Interviewer: The target is a bacterial DUF4352 domain-containing protein: MKLTSAMLADAAQVTAGKLYVLGGAFDTITARSFPVVYRSLAVVLVAEVGPSDRNRDLSLRIALFDEDGGDMGVESLGNLRVGAPASIPAGAATVVPLVGAFGNVRFPGPGGYVFVVEHEGGELARIPFRLRLAP

The starting nanobody, numbered sequentially along its chain, is: QVQLVETGGGLVQPGGSLRLSCTASGFKSFGGILHWVRQAPGKGLEWLSSIGSFGDKISYADSVKGRFTISRDNAKNTLYLQMNSLQPDDTAVYFCARKQYRRGEGLRDYWGQGTQVTVSS

Backbone model:
């Protein structure tokens, strides 16, 4: 399994197989003061599930670290399973949109942060971003 | 290079108190979850306490609950451990620790050289 897209958004959901994204693809959050609570963050992923991963439970972990690698204690665990119906061509992959929603994420100060996406102990993606103090 | 520096250890009589401090150099901010651990002579590491990034989500080992208090001051980038009612079996080297994510290694614990606490008459 691999990710073809990974981004931040203010909010996102998957409904009827479609991905809906509000305020996506940013890398900077501006705050008036610190510490700050950011009420709604979403990690938006598009996975490509190949033949060897069909009919398996595929686990994902999304976790937040600071730019020095410090554990922020914010994580989401997800699981997905993609079948293998006979109508799928041999060797074909399935595209699966995924959302990790994080409410009320607290940030102690300005600086760099990163969401890391892991599967089976390996890193699939990292999504760096910054918190900036407003002028 | 991130370095953690523990201070405030020393010799104290049974029933006494000490306050340990931990500061960091090489960090842009001293964020994330922080821990206190200790190592008594000839023993392995013992986890004592953890504190979340904002000074909440505090936990303690049963051996120190009610006697030790963890706190942090994020404005000063400092972690504290208030130790009360110290007994001879609290004698150990005390370390502050931080879990760090590194690509290729995952989440690992890092700690400094420690500070010696000796409880004896």
């Amino acid at each position: 399994m691999k990710l073809t897209s990974a981004m931040l958004a203010d909010a996102a959901q998957v409904t009827a197989g479609k991905l809906y994204v509000l305020g996506g693809a940013f890398d900077t959050i501006t705050a008036r003061s610190f510490p700050v609570v950011y009420r709604s963050l979403a990690v938006v992923l598009v996975a490509e599930v190949g033949p060897s991963d069909r009919n398996r439970d595929l686990s994902l972990r999304i976790a937040l670290f600071d730019e020095d690698g410090g554990d922020m204690g914010v994580e989401s665990l997800g699981n997905l399973r993609v079948g293998a119906p006979a109508s799928i061509p041999a060797g074909a992959a399935t595209v699966v949109p995924l959302v990790g929603a994080f409410g009320n994420v607290r940030f102690p100060g300005p600086g760099g942060y990163v969401f890391v996406v892991e599967h089976e102990g390996g890193e699939l993606a990292r999504i760096p971003f910054r918190l900036r103090l407003a002028p | 290079q991130v370095q953690l520096v523990e201070t405030g250890g020393g010799l104290v009589q049974p029933g006494g108190s000490l306050r340990l401090s931990c500061t960091a150099s090489g960090f842009k901010s001293f964020g994330g979850i922080l821990h206190w651990v200790r190592q008594a002579p000839g023993k392995g590491l013992e986890w004592l306490s953890s504190i979340g990034s904002f000074g909440d989500k505090i936990s303690y080992a049963d051996s120190v609950k009610g006697r030790f208090t963890i706190s942090r001051d994020n404005a000063k980038n400092t972690l504290y451990l208030q130790m009360n009612s110290l007994q001879p079996d609290d004698t150990a080297v005390y370390f502050c620790a931080r879990k760090q994510y590194r690509r290729g290694e995952g989440l690992r614990d890092y700690w400094g050289q420690g500070t010696q606490v000796t409880v004896s008459s």

Designer: All structures and binding effects here are computed predictions, not measurements.

Interviewer: What does Y101D do in the binder's CDR3?

Designer: Y101 rests against target F65, G69 and V116, hydrogen-bonds to E123 and pairs backbones with G69. With aspartate, predicted affinity falls, and no reliable pose emerges. A short acid probably suits neither the hydrophobic patch nor the nearby glutamates.

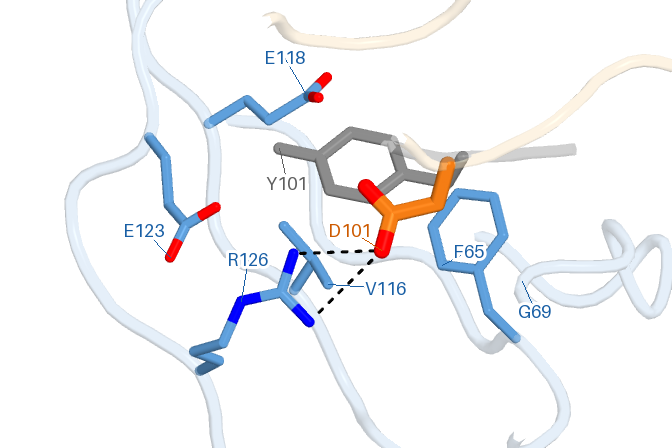
Y101D, with the old side chain gray, the new one orange, and target residues including F65, V116 and E123 blue. Here and below, any dashes link polar atoms that lie close in one sampled model; the discussion ignores those that don't recur across predictions.

Interviewer: And F54Y, in CDR2?

Designer: F54 lies against target P35, R106, F107 and P108. Predicted binding is weaker with tyrosine. The model cannot place this mutant confidently; perhaps the hydroxyl has no room.

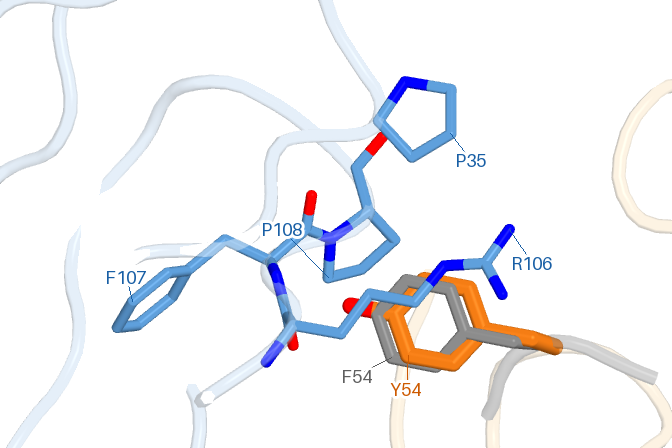
F54Y beside target P35, R106, F107 and P108.

Interviewer: What about G32Y, in CDR1?

Designer: G32 only grazes target D66 and D71. The mutant is less likely to bind, by the model. Its pose is uncertain, but a ring may crowd this close approach.

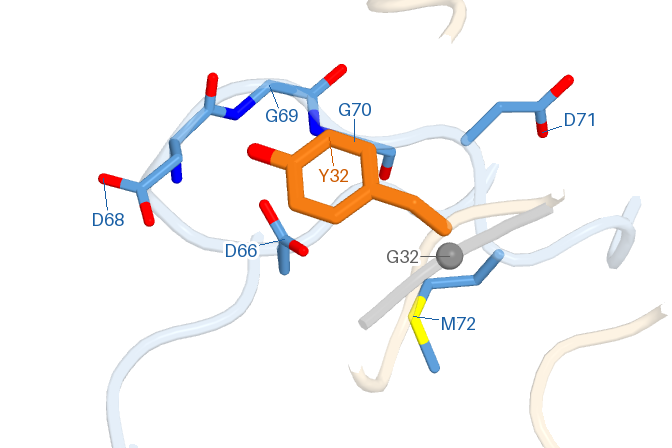
G32Y overlaid on the earlier pose, near target D66 and D71.

Interviewer: S29A, in the same loop?

Designer: S29 lightly brushes target D66 and D68. Predicted affinity is about unchanged. Alanine still brushes D68, suggesting the hydroxyl adds little here.

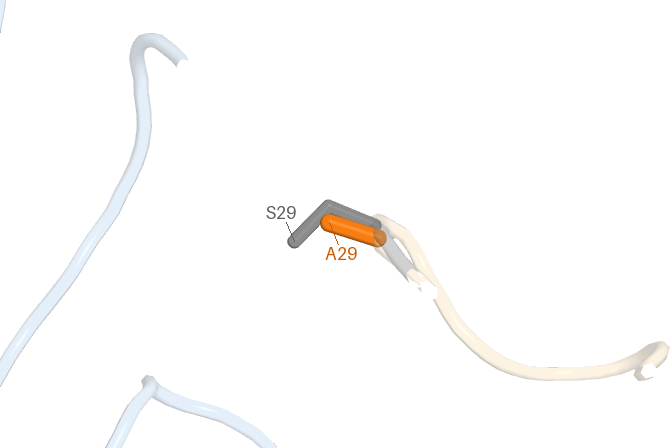
S29A, with no target residue near enough to draw.

Interviewer: How does R103K fare in CDR3?

Designer: R103 forms a salt bridge with target E123 and lies against the similarly charged R126. Predicted binding stays much the same. Lysine remains beside R126 but loses the bridge, which seems dispensable.

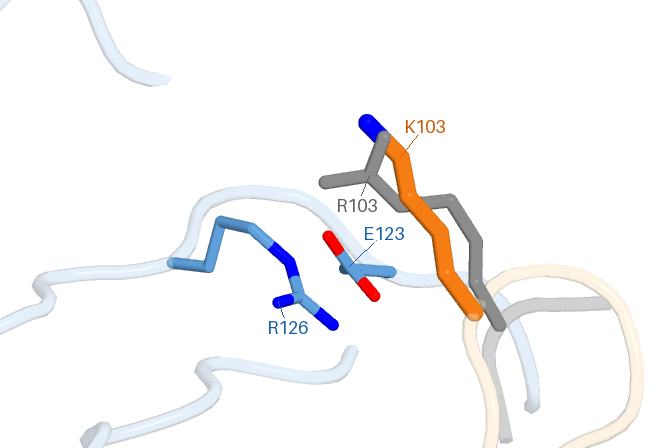
R103K near target E123 and R126.

Interviewer: What happens with F54W?

Designer: This replaces the phenylalanine against target P35 and R106 through P108, and is expected to give a weaker binder. No dependable pose results. As with tyrosine, a larger aromatic may not fit.

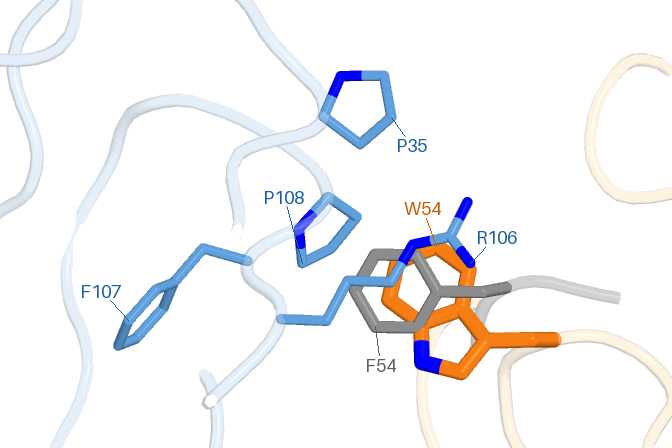
F54W beside target P35, R106, F107 and P108.

Interviewer: And R103S?

Designer: Without the arginine beside target E123 and R126, predicted affinity holds roughly steady. Serine hydrogen-bonds to E123, so positive charge appears optional here. The starting design remains the template.

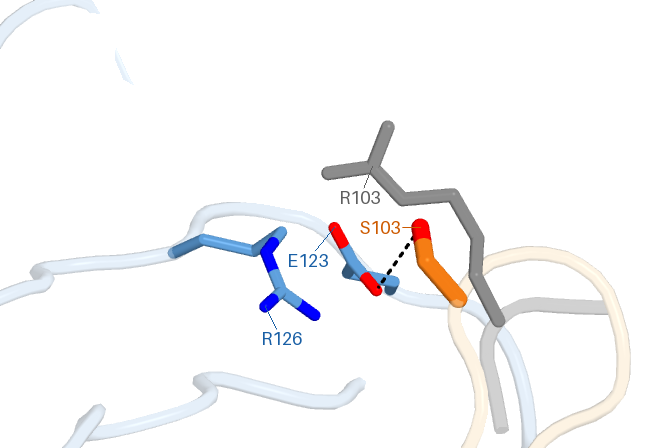
R103S near target E123 and R126.

Interviewer: What does F54M do?

Designer: It removes the ring touching target P35, R106, F107 and P108, and predicted affinity rises sharply. Methionine contacts P35, V37 and R106. Binder I33 also gains contact with target M72, and binder S53 with target P108. A flexible hydrophobic chain probably settles in better than any of the three rings. This becomes the template.

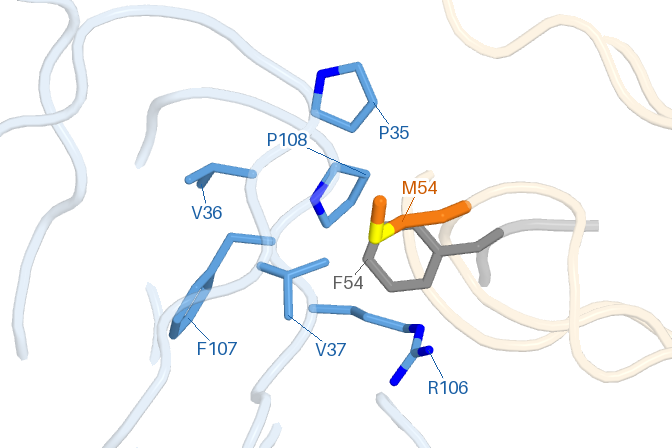
F54M among target P35, V37, R106 and P108.

Interviewer: How about G31S, in CDR1?

Designer: G31 scarcely reaches target D66, M72 and P108. Predicted binding is stronger with serine, which nestles against M72 and P108 and hydrogen-bonds through its backbone to D66. It may fill a small gap and steady the loop. The template now includes G31S.

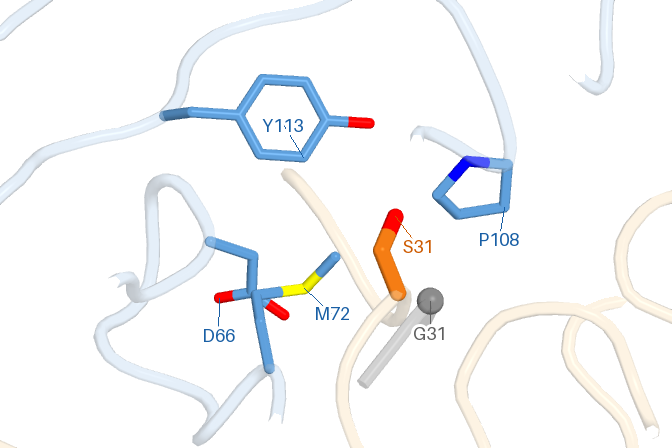
G31S with target D66, M72, P108 and Y113.

Interviewer: What about K99P/Y101E, in CDR3?

Designer: Binder K99 and Y101 pair backbones with target D71 and G69 respectively, and the tyrosine also meets F65, V116 and E123. This mutant is far less likely to bind, by the model, and has no trustworthy pose. Proline lacks a backbone hydrogen-bond donor, while glutamate puts charge on a hydrophobic patch. Either or both could be responsible.

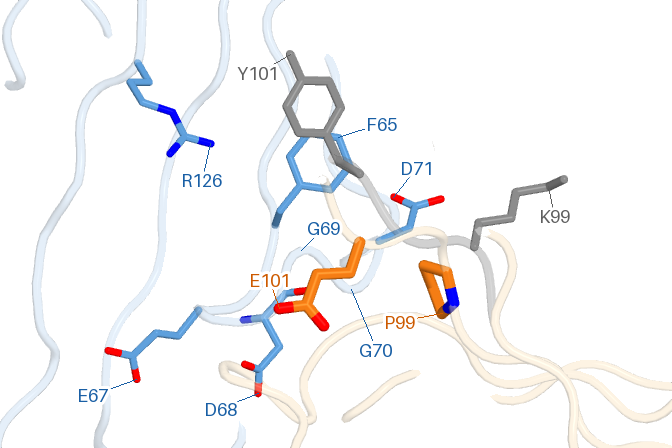
K99P/Y101E overlaid on the earlier pose, near target F65, G69 and D71.

Interviewer: And S53G/L107R?

Designer: S53 in CDR2 touches target P108, and L107 in CDR3 touches target F65. Predicted affinity rises, and both mutations join the template. Glycine only skims P108, while arginine forms a salt bridge with target E118 and lies against R61 despite their like charges. Binder Y101 shifts its packing from target G69 to E118, and binder Q100 loses a hydrogen bond to target D68. The new bridge plausibly helps, but neither mutation is tested alone.

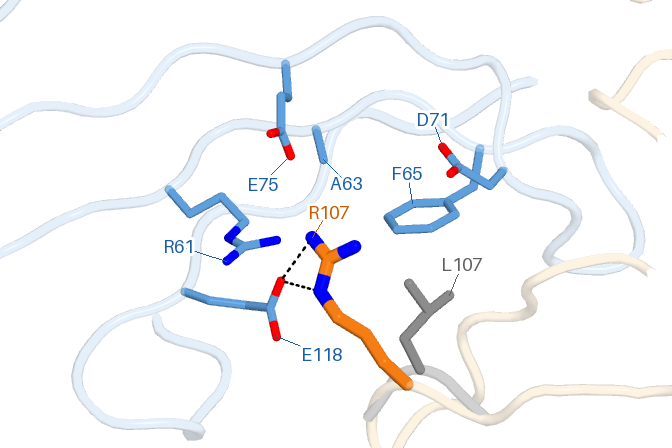
L107R near target R61, F65 and E118.

Interviewer: What comes of S29H?

Designer: In this template, S29 touches target D66 and hydrogen-bonds through its backbone to D68. The mutant is expected to be a weaker binder. Histidine keeps those contacts and adds target E67, P110, G111 and Y113, and CDR3 gains polar contacts too. However, binder S31 and G32 lose contacts with target D66, and binder M54 leaves target V37. Since alanine was tolerated earlier, the extra bulk may be displacing its neighbors.

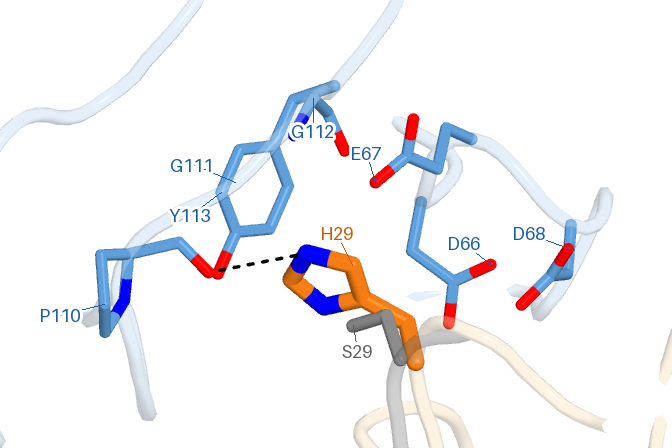
S29H among target D66, E67, P110 and Y113.

Interviewer: How does Y101R fare?

Designer: Y101 now lies against target F65, V116, E118 and E123. Predicted affinity falls steeply. Arginine keeps the backbone bond to G69 and forms salt bridges with E118 and E123, but approaches the positive R126, while binder R103 loses its own bridge. Taken with the aspartate result, this suggests the site prefers an aromatic ring to either charge.

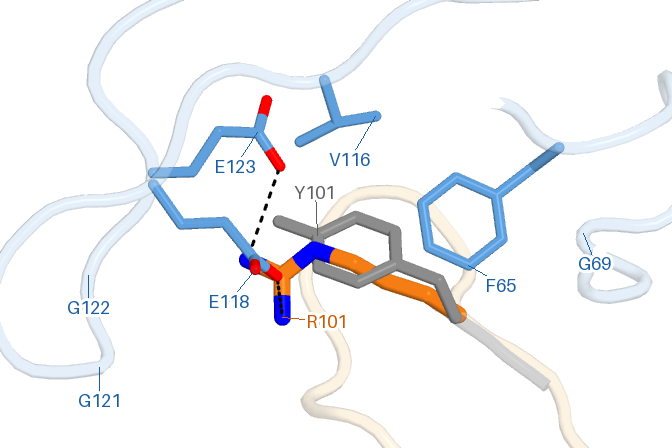
Y101R beside target F65, V116, E118 and E123.

Interviewer: What about M54F/R107L?

Designer: Binder M54 touches target P35, V37, R106 and P108, and binder R107 bridges to target E118. Predicted binding is much weaker with the original residues restored. Phenylalanine trades V37 for target F107, and leucine returns to F65 without the bridge. The earlier F54M result implicates position 54, though the share due to binder position 107 is unclear.

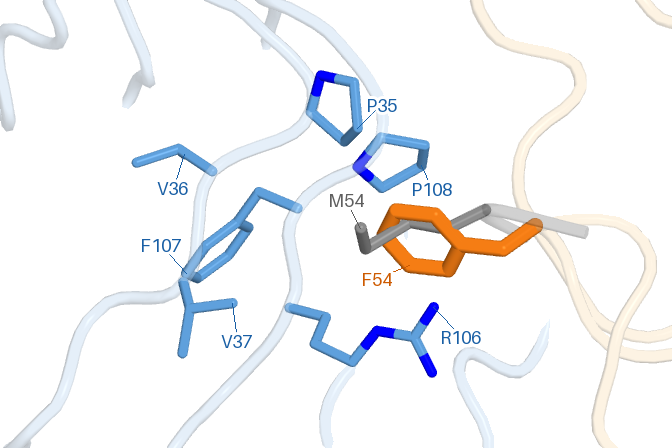
M54F among target P35, V37, R106 and F107.

Interviewer: And S31G?

Designer: S31 now contacts target D66, M72 and P108 and hydrogen-bonds to Y113. By the model, the mutant is less likely to bind. Glycine makes only glancing contacts, and binder G32 loses its backbone bond to target D66. That supports the idea that serine helps seat CDR1.

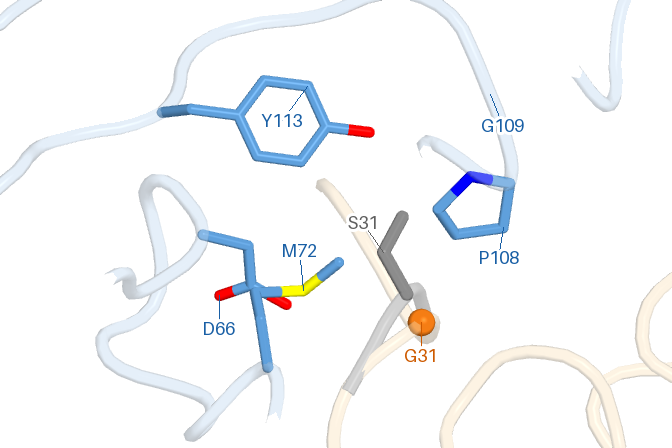
S31G with target D66, M72, P108 and Y113.

Interviewer: What does D56E do in CDR2?

Designer: D56 forms a salt bridge with target R106. Predicted affinity falls. Glutamate touches R106 without bridging, while binder M54 and K57 lose their packing against target V37 and R106 respectively. The charge is unchanged, so the extra length probably spoils the geometry.

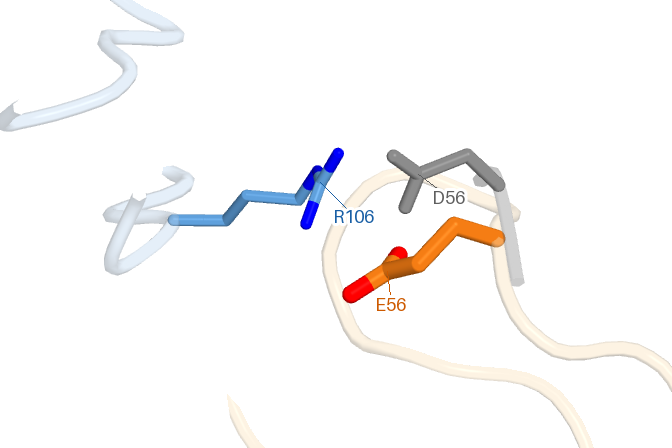
D56E beside target R106.

Interviewer: Which design is best overall?

Designer: The template carrying G31S/S53G/F54M/L107R. It is expected to be a much stronger binder than the start, with moderate confidence in the modelled interface. Its sequence is: QVQLVETGGGLVQPGGSLRLSCTASGFKSFSGILHWVRQAPGKGLEWLSSIGGMGDKISYADSVKGRFTISRDNAKNTLYLQMNSLQPDDTAVYFCARKQYRRGEGRRDYWGQGTQVTVSS

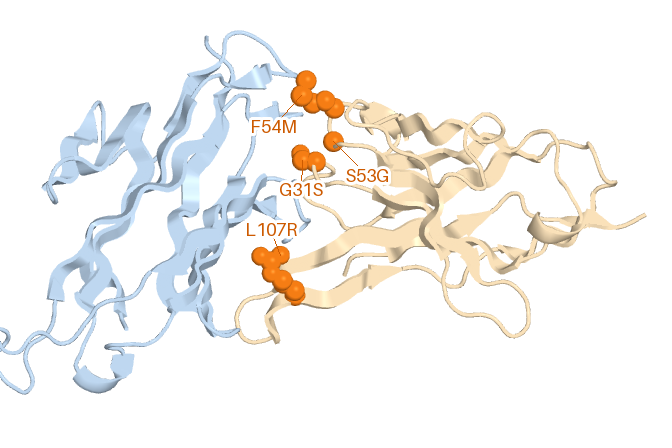
The final complex, with the target pale blue, the binder pale orange and side chains changed from the start as orange spheres.

Interviewer: What does this target want from a binder?

Designer: The predictions favor a close grip on the target's acidic D66 to D71 loop, through backbone bonds from CDR1, K99 and Y101 and a salt bridge from R98. Around that, they favor tyrosine at binder position 101 against target F65 and V116, flexible methionine at 54, serine at 31, and aspartate at 56 facing target R106. Glycine at 53 and arginine at 107 are favored as a pair, while 103 tolerates lysine or serine.

They disfavor aromatic rings at 54, bulk at 29 or 32, charge at 101 and a longer acid at 56. Extra contacts or salt bridges need not raise predicted affinity when they disturb the existing fit.